The target is part of a bacterial PTS system fructose-specific EIIABC component, a protein that couples the uptake of fructose to its phosphorylation.

Target sequence: MRISDVLKESCINNNLKGKTKRDVLYELAEDLKKAGLIGDIDKIVDTVLEREKLGSTGIGDGVAIPHGKLKDINSFLCAFGRSAEGVDFDAVDRKPVHIFFLLLAPYDSVSLHLKVLSRISKILRDPSFRKRILELTDSKEIYKLIIDEDTKI

Starting design, a 68-residue minibinder: MTEEEREDTEFRFAVFMLWLIMQFLIEHGDVSEEDKEMLRRMQRILDRTARRIMAISNREMAEEARRQ

Modelled complex:
Amino acid sequence: MRISDVLKESCINNNLKGKTKRDVLYELAEDLKKAGLIGDIDKIVDTVLEREKLGSTGIGDGVAIPHGKLKDINSFLCAFGRSAEGVDFDAVDRKPVHIFFLLLAPYDSVSLHLKVLSRISKILRDPSFRKRILELTDSKEIYKLIIDEDTKI
Amino acid sequence: MTEEEREDTEFRFAVFMLWLIMQFLIEHGDVSEEDKEMLRRMQRILDRTARRIMAISNREMAEEARRQ
Repeated sequence: MRISDVLKESCINNNLKGKTKRDVLYELAEDLKKAGLIGDIDKIVDTVLEREKLGSTGIGDGVAIPHGKLKDINSFLCAFGRSAEGVDFDAVDRKPVHIFFLLLAPYDSVSLHLKVLSRISKILRDPSFRKRILELTDSKEIYKLIIDEDTKI
Repeated sequence: MTEEEREDTEFRFAVFMLWLIMQFLIEHGDVSEEDKEMLRRMQRILDRTARRIMAISNREMAEEARRQ
């Protein structure tokens, strides 16, 4: 399963405004709702925050991969966001997070959930990718970069 | 990016994946409830240790920068 199978261009936010973990998760979920992919933003945010309590997905190097499982979806949903100012996301290196992939998985997604998270992680590990994401201003260009990098790994 | 920064990046991403593998075993593995609790303890230890190592590394880098 590739990132293009879960991420729609319309779910790319190139200018996240949230200042807190909850605020940025709300913005990402809101983009999914605007795309017609979910109905209950608060349920999504609460689910992901409960997962975050087990161990922050703020890896460091300015990236986080917030995620959770939902009972009422039958396919993976993904939103991407970028914050120029950065967000306090309880990252392991204690630095702000600027690049977010939110991943929502169906409850019956056994190994596929881990496989998609692994692909996202591998792309984010590349410092050239992280730098380029922060330099682009157009969401269409950001989407193309993500998809192109995913095909290379 | 310095070699130390690259190694720290690889370490953090490895820790993240290891944590996720433990979560996969908890949710989908053929493991007892006792083993699930042990895996959750290991996840907490892993996270705490990673954060401590990064705090030490950050302080050493900051001290080195001031000496230069």

The site combined a helical stretch of the target, from Ser111 to Arg125, with a loop from Gly55 to Asp61, strand residues including His67 and Lys69, and another loop around Val92. The binder laid its first helix across this surface, while its second helix reached the Val92 loop. All structures and binding outcomes described here were computed, and none was measured.

Round 1 made the binder swaps Thr9Tyr + Glu27Asp, which were predicted to fall far behind the starting design. Thr9 had hydrogen-bonded to the target's Asp61, and Glu27 had formed a salt bridge with the target's Lys69. The variant could not be placed reliably on the target. A bulky ring or a shortened acid might each have upset those pairings, but the two effects could not be separated.

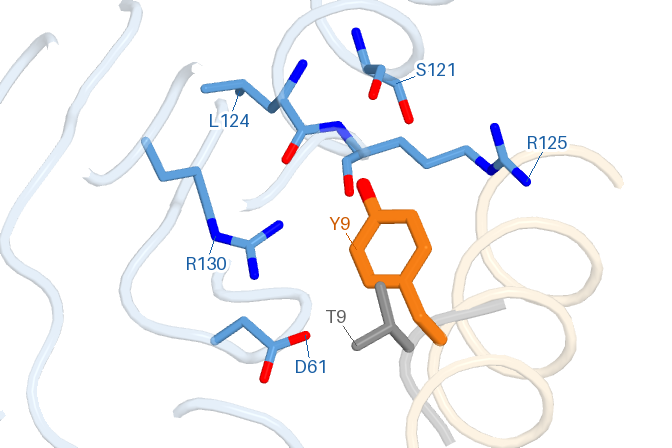
Thr9Tyr beside the target's Asp61 and Arg125, with the old side chain in gray, the new one in orange and target residues in blue. In every panel, a dashed line is a polar contact in that particular model; only those that persist from model to model count as bonds in the text.

Round 2, Glu10Asp + Arg12Ala, pointed to a large loss of predicted affinity. Asp10 kept the salt bridge to the target's Arg125 but no longer packed against it. Arg12 had paired with the target's Asp61 and rested on Ile59 and Val92, whereas alanine only grazed Ile59. The thinner contact may have mattered, and a new touch between binder Phe13 and target Val63 did not make up the difference.

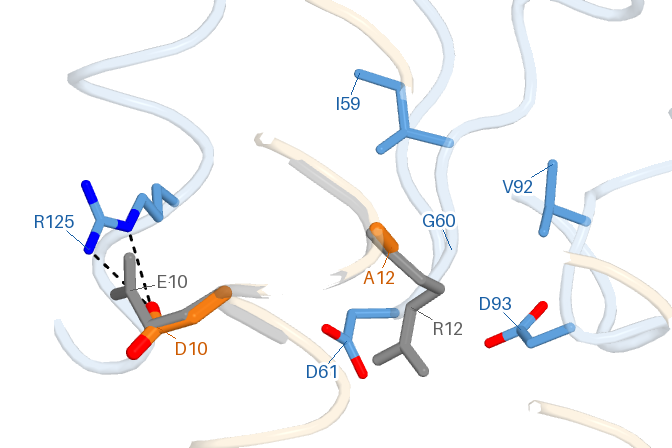
Arg12Ala and Glu10Asp near the target's Ile59, Asp61, Val92 and Arg125.

In round 3, incorporating Arg12Ser + Arg40Trp was expected to reduce affinity sharply. Serine stayed against the target's Ile59 but gave up Asp61 and Val92. Position 40, in the second helix, had no lasting target contact with either side chain. The visible loss was at position 12, though a tryptophan away from the interface could still have affected the binder's own fold.

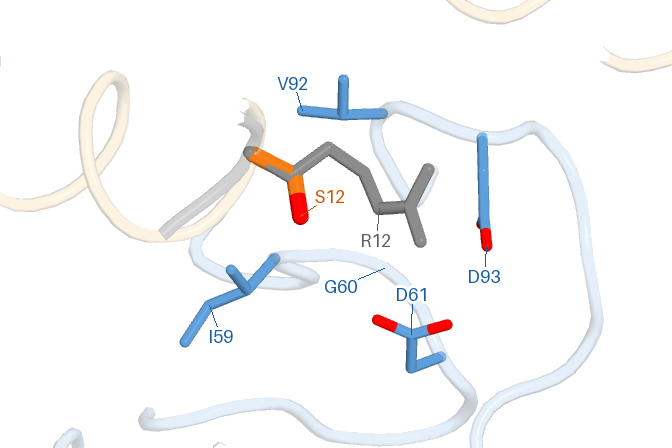
Arg12Ser beside the target's Ile59, Asp61 and Val92.

For round 4 the swaps were Asp47Glu + Ala50Ile, and modelled binding worsened. Both original residues had only brushed the target's Val92. The longer Glu47 reached the backbone of the target's Ser56 with a hydrogen bond, and Ile50 settled on Val92. Although binder Phe13 gained Val63, binder Thr9, Arg12 and Leu20 lost packing on Asp61, Val92 and Leu114, respectively. Added bulk on the second helix may have shifted the first.

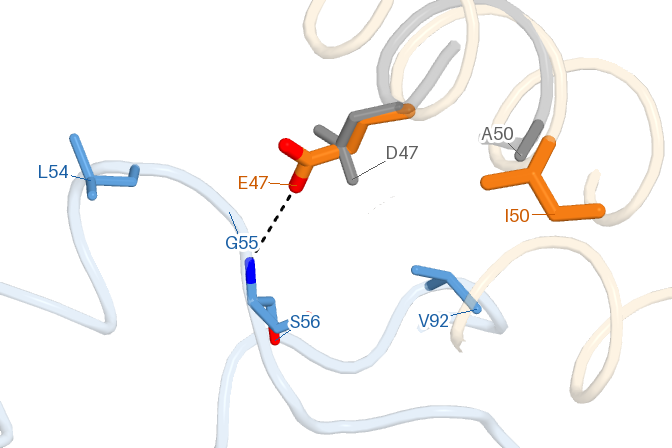
Asp47Glu and Ala50Ile near the target's Ser56 and Val92.

Round 5 introduced Glu10Pro + Arg12Met, predicted to roughly match the best design so far, which remained the starting one. Both salt bridges disappeared, but proline still leaned on the target's Arg125, and methionine lay along Ile59, Gly60, Asp61 and Asp93. Binder Arg6 picked up the bridge to Asp61 while nearing the like-charged Lys95, and binder Met1 and Thr9 lost some packing. Gains and losses apparently balanced.

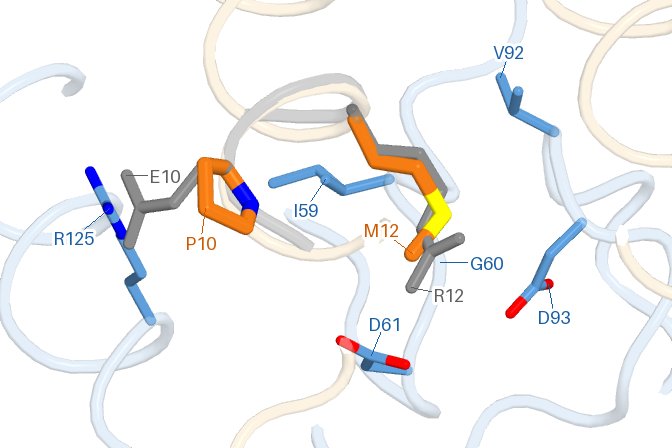
Arg12Met and Glu10Pro near the target's Ile59, Gly60, Asp61, Asp93 and Arg125.

Round 6, Glu27Pro + Arg51Val, was flagged for a steep drop in predicted affinity, and no dependable pose emerged. The binder's Arg51 had formed a salt bridge with the target's Asp90, hydrogen-bonded to the backbone of Asp90 and Ala91, and packed on Val92. Valine can make none of those polar bonds. Proline also removed the charge facing the target's Lys69 and tends to disrupt helices, so either swap was a plausible cause.

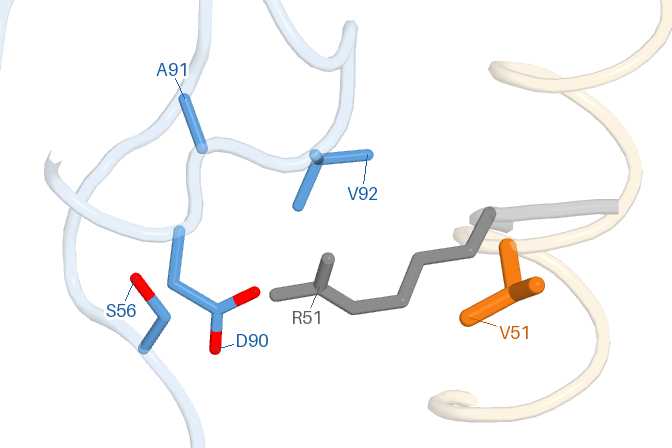
Binder Arg51Val, laid onto the earlier design's pose, near the target's Asp90, Ala91 and Val92.

Incorporating His28Asp + Asn58Tyr in round 7 lowered the computed affinity. Asp28 turned a hydrogen bond with the target's Lys69 into a salt bridge and kept Val110. Tyr58 preserved the bond to the target's Asp93 backbone and added packing on Lys95, while binder Phe24 gained His113. Elsewhere, binder Glu10 lost its bridge to Arg125, and Thr9 and Leu20 lost packing on Asp61 and Leu114. The local gains seem to have cost fit along the first helix.

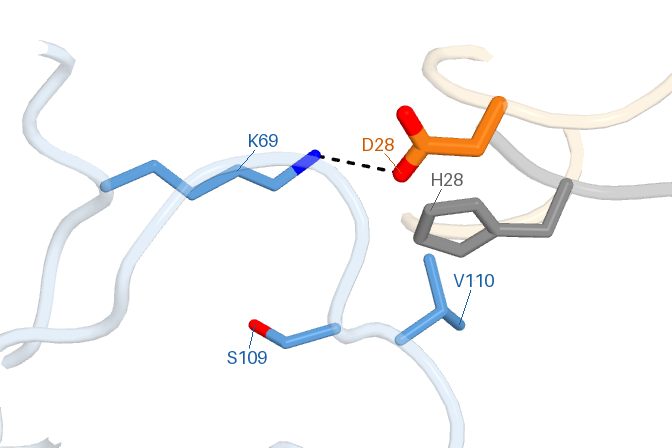
His28Asp beside the target's Lys69 and Val110.

With Phe16Thr + Arg51Val, in round 8, predicted binding became much worse. Phe16 had sat among the target's Thr57, Ile59, Ile65 and Ser121, a space that threonine was probably too small to fill. The binder also lost its arginine link to the Asp90 loop again. No trustworthy complex was obtained, and the blame could not be divided.

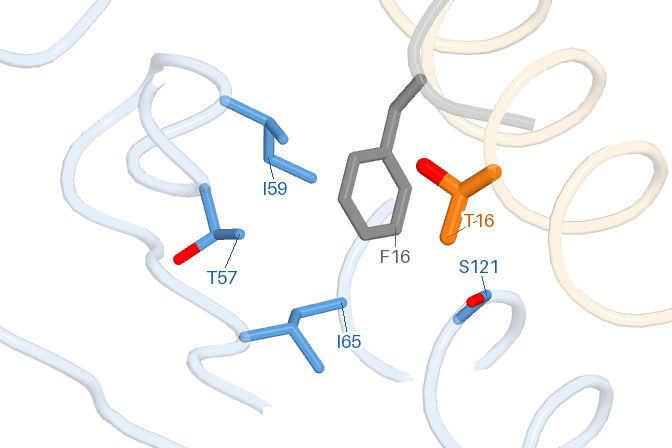
Phe16Thr among the target's Thr57, Ile59, Ile65 and Ser121.

Round 9 tested Phe13Val + Glu27His, modelled as far inferior to the best design so far. Phe13 had spanned the target's Ile59, Ser121, Leu124 and Arg125, joining loop to helix. Valine lacks that reach, and histidine offers no negative charge to the target's Lys69. The variant's position was too uncertain to show which loss mattered more.

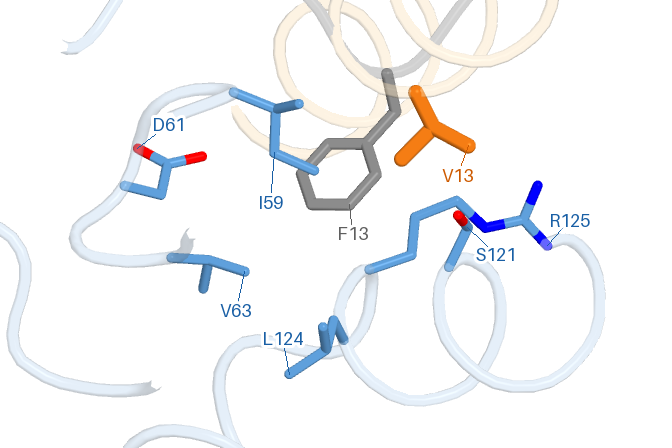
Phe13Val among the target's Ile59, Ser121, Leu124 and Arg125.

Round 10, Thr9Ile + Glu10Asn, signalled a large predicted loss of affinity. Isoleucine has no hydroxyl to offer the target's Asp61, and it only skimmed that residue and Arg125. Neutral Asn10 scarcely met Arg125, and binder Arg12 slipped off Val92. Removing neighbouring polar links together may have loosened this end of the helix.

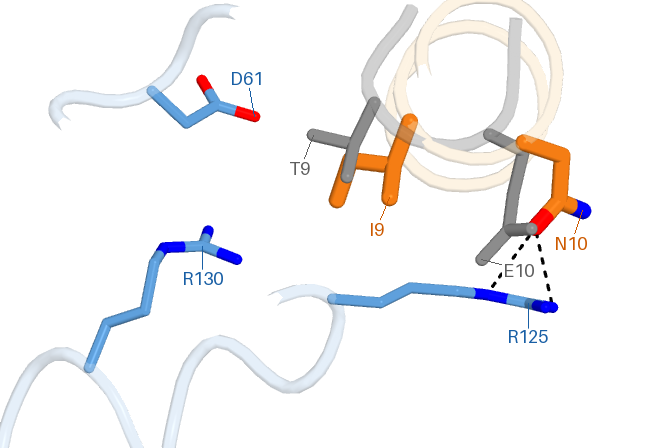
Thr9Ile and Glu10Asn near the target's Asp61 and Arg125.

In round 11, Thr9Arg + His28Glu was expected to cut affinity severely. On paper the charges were complementary, with arginine facing the target's Asp61 and glutamate facing Lys69, yet no convincing pose replaced the original hydrogen bonds. The target's Arg125 and Arg130 also lay near position 9, which might have made a long, positive side chain hard to accommodate.

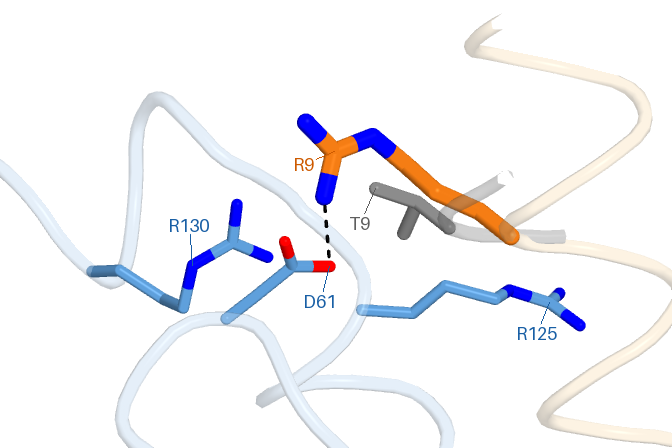
Thr9Arg near the target's Asp61, Arg125 and Arg130.

For round 12 the swaps were Arg12Val + Leu20Glu, and computed binding improved. Valine kept only the contact with the target's Ile59. Leu20 had packed on the target's Leu114 and Leu117; glutamate kept Leu117 while forming a salt bridge with the target's Arg51 and a hydrogen bond with His67. Binder Phe13 gained Val63, and Phe16 gained His67. The acid plausibly satisfied polar groups that leucine could not, although neither swap was tested alone. Both were carried forward.

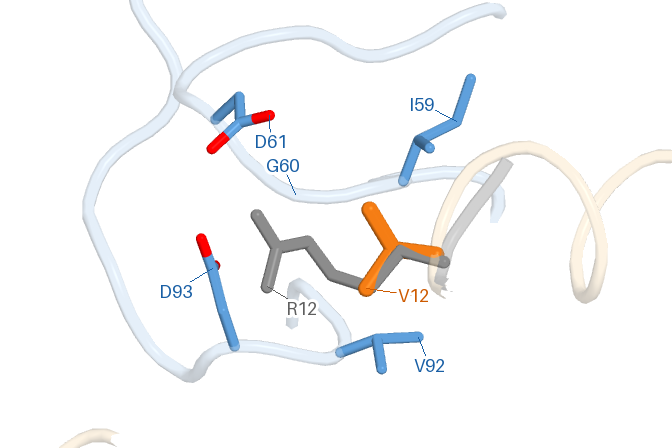
Arg12Val beside the target's Ile59, Asp61 and Val92.

Round 13 added Met1Gln + Trp19Phe, predicted to outperform the best design so far. Gln1 rested on the target's Pro127 as methionine had, and Phe19 covered the same target residues as tryptophan: Arg51, Leu54 and Gly55. The smaller ring may have fitted more easily, but the contacts did not explain the gain. These swaps were also kept, giving a new best design so far.

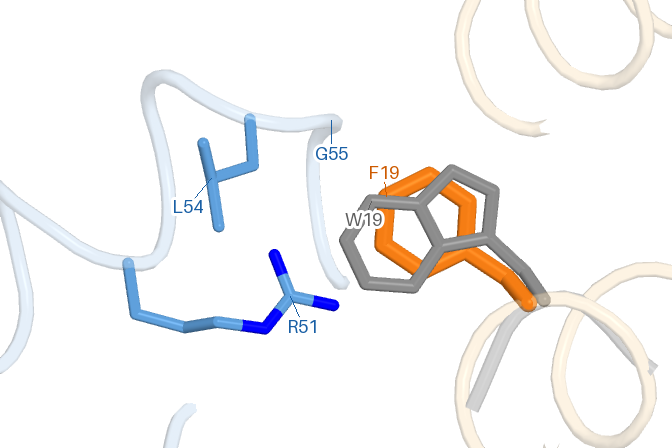
Trp19Phe against the target's Arg51, Leu54 and Gly55.

Round 14, Val12Ser + Met54Leu, suggested little change in predicted affinity, and neither swap was kept. Serine touched the target's Ile59 just as valine had. The binder's new Leu54 added Val92 to methionine's contact with Asp93, and binder Thr9 regained packing on Asp61. Those extra contacts brought no evident benefit.

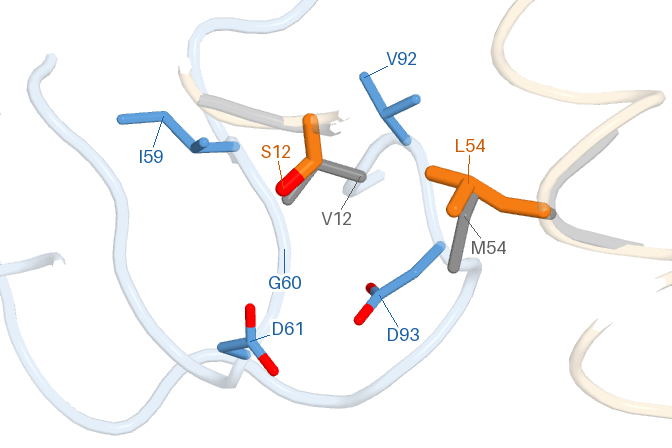
Val12Ser and Met54Leu near the target's Ile59, Val92 and Asp93.

Incorporating Val12Ser + Ala14Gly in round 15 left modelled affinity about where it was, so the best design so far stood. Ser12 again held on to the target's Ile59, and position 14 made no stable target contact before or after. Glycine usually weakens a helix, but no net cost appeared here.

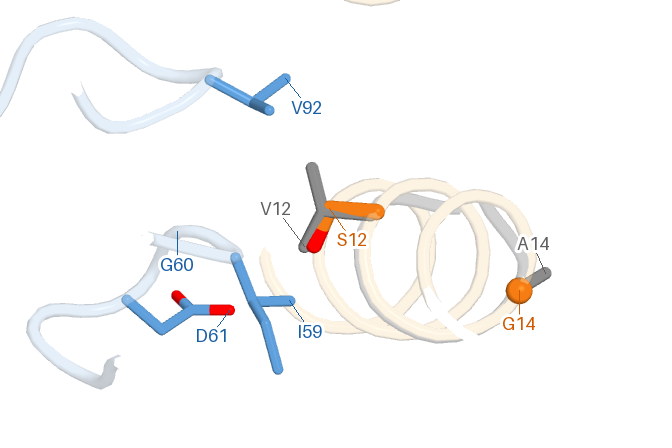
Val12Ser and Ala14Gly with the target's Ile59, Asp61 and Val92.

With Glu10Asp + Val12Ser, in round 16, predicted binding held, and the pair was not adopted. Glu10 by now only grazed the target's Arg125, as did aspartate. Ser12 kept Ile59, and binder Thr9 again packed on Asp61. Similar swaps had fared very badly in round 2, which suggests that the demands on these positions depended on the rest of the design, perhaps on Glu20 supplying a hold elsewhere.

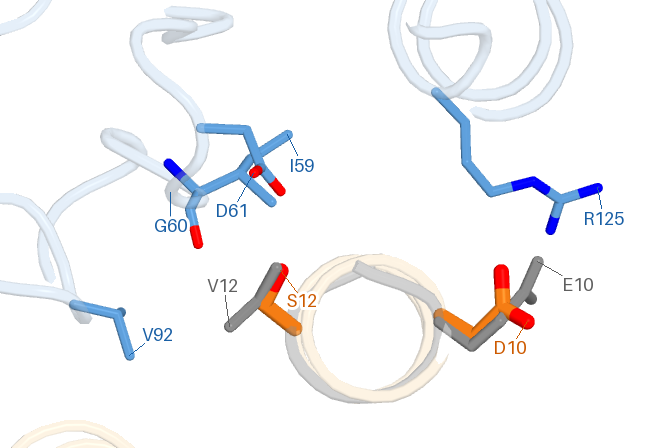
Val12Ser and Glu10Asp near the target's Ile59, Asp61 and Arg125.

Round 17 tried Gln1Tyr + Met54Tyr, predicted to trail the best design so far by a wide margin. Tyr1 stayed on the target's Pro127, and Tyr54 extended methionine's Asp93 contact to Gly60 and Val92. Binder Met17 also gained Leu117, and Glu20 packed on His67. These added contacts did not account for the decline, though a rigid ring between the two target loops might have crowded them.

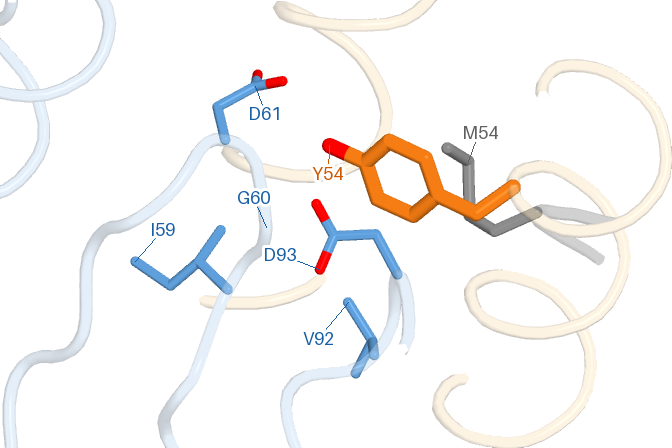
Met54Tyr near the target's Gly60, Val92 and Asp93.

The best design overall came from round 13 and carried Met1Gln + Arg12Val + Trp19Phe + Leu20Glu. It was predicted to bind far better than the start, with a confidently modelled interface.

Final design: QTEEEREDTEFVFAVFMLFEIMQFLIEHGDVSEEDKEMLRRMQRILDRTARRIMAISNREMAEEARRQ

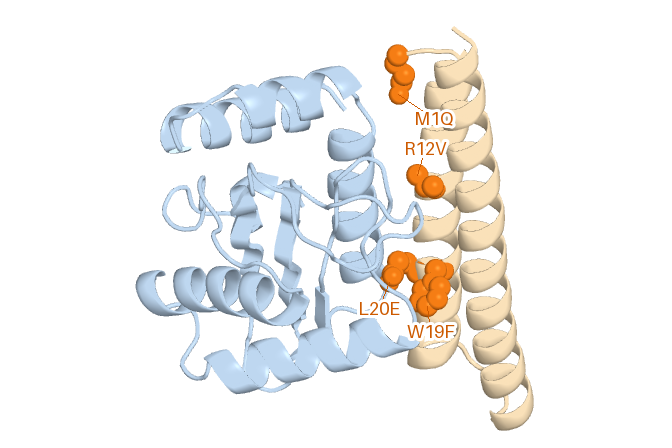
The whole final complex, with the target in pale blue, the binder in pale orange and the side chains that differ from the start as orange spheres.

For this target, the predictions favor a first helix with a largely aromatic face. Binder Phe13 and Phe16 filled the space between the target's Ile59 loop and Ser121 helix, Phe19 covered Leu54 and Gly55, and Met17, Ile21 and Phe24 lined the stretch from Val110 to Ser118. Within that face, they favor an acid at binder position 20, within reach of the target's Arg51 and His67.

Around this core, the predictions favor keeping the binder's polar anchors: the small hydroxyl side chain of Thr9 at Asp61, Glu27 and His28 at Lys69, Arg51 at the Asp90 loop, and Asn58 at the Asp93 backbone. In the improved design, binder position 12 accepted valine or serine against Ile59, position 10 either acid, and position 54 methionine or leucine.

The predictions argue against shrinking Phe13 or Phe16, replacing Thr9, Glu27 or the binder's Arg51, and adding bulk where the second helix meets the target. Because every swap came with a partner, these cautions are inferences about individual positions. Extra contacts alone were a poor guide, as several variants gained them and still lost predicted affinity.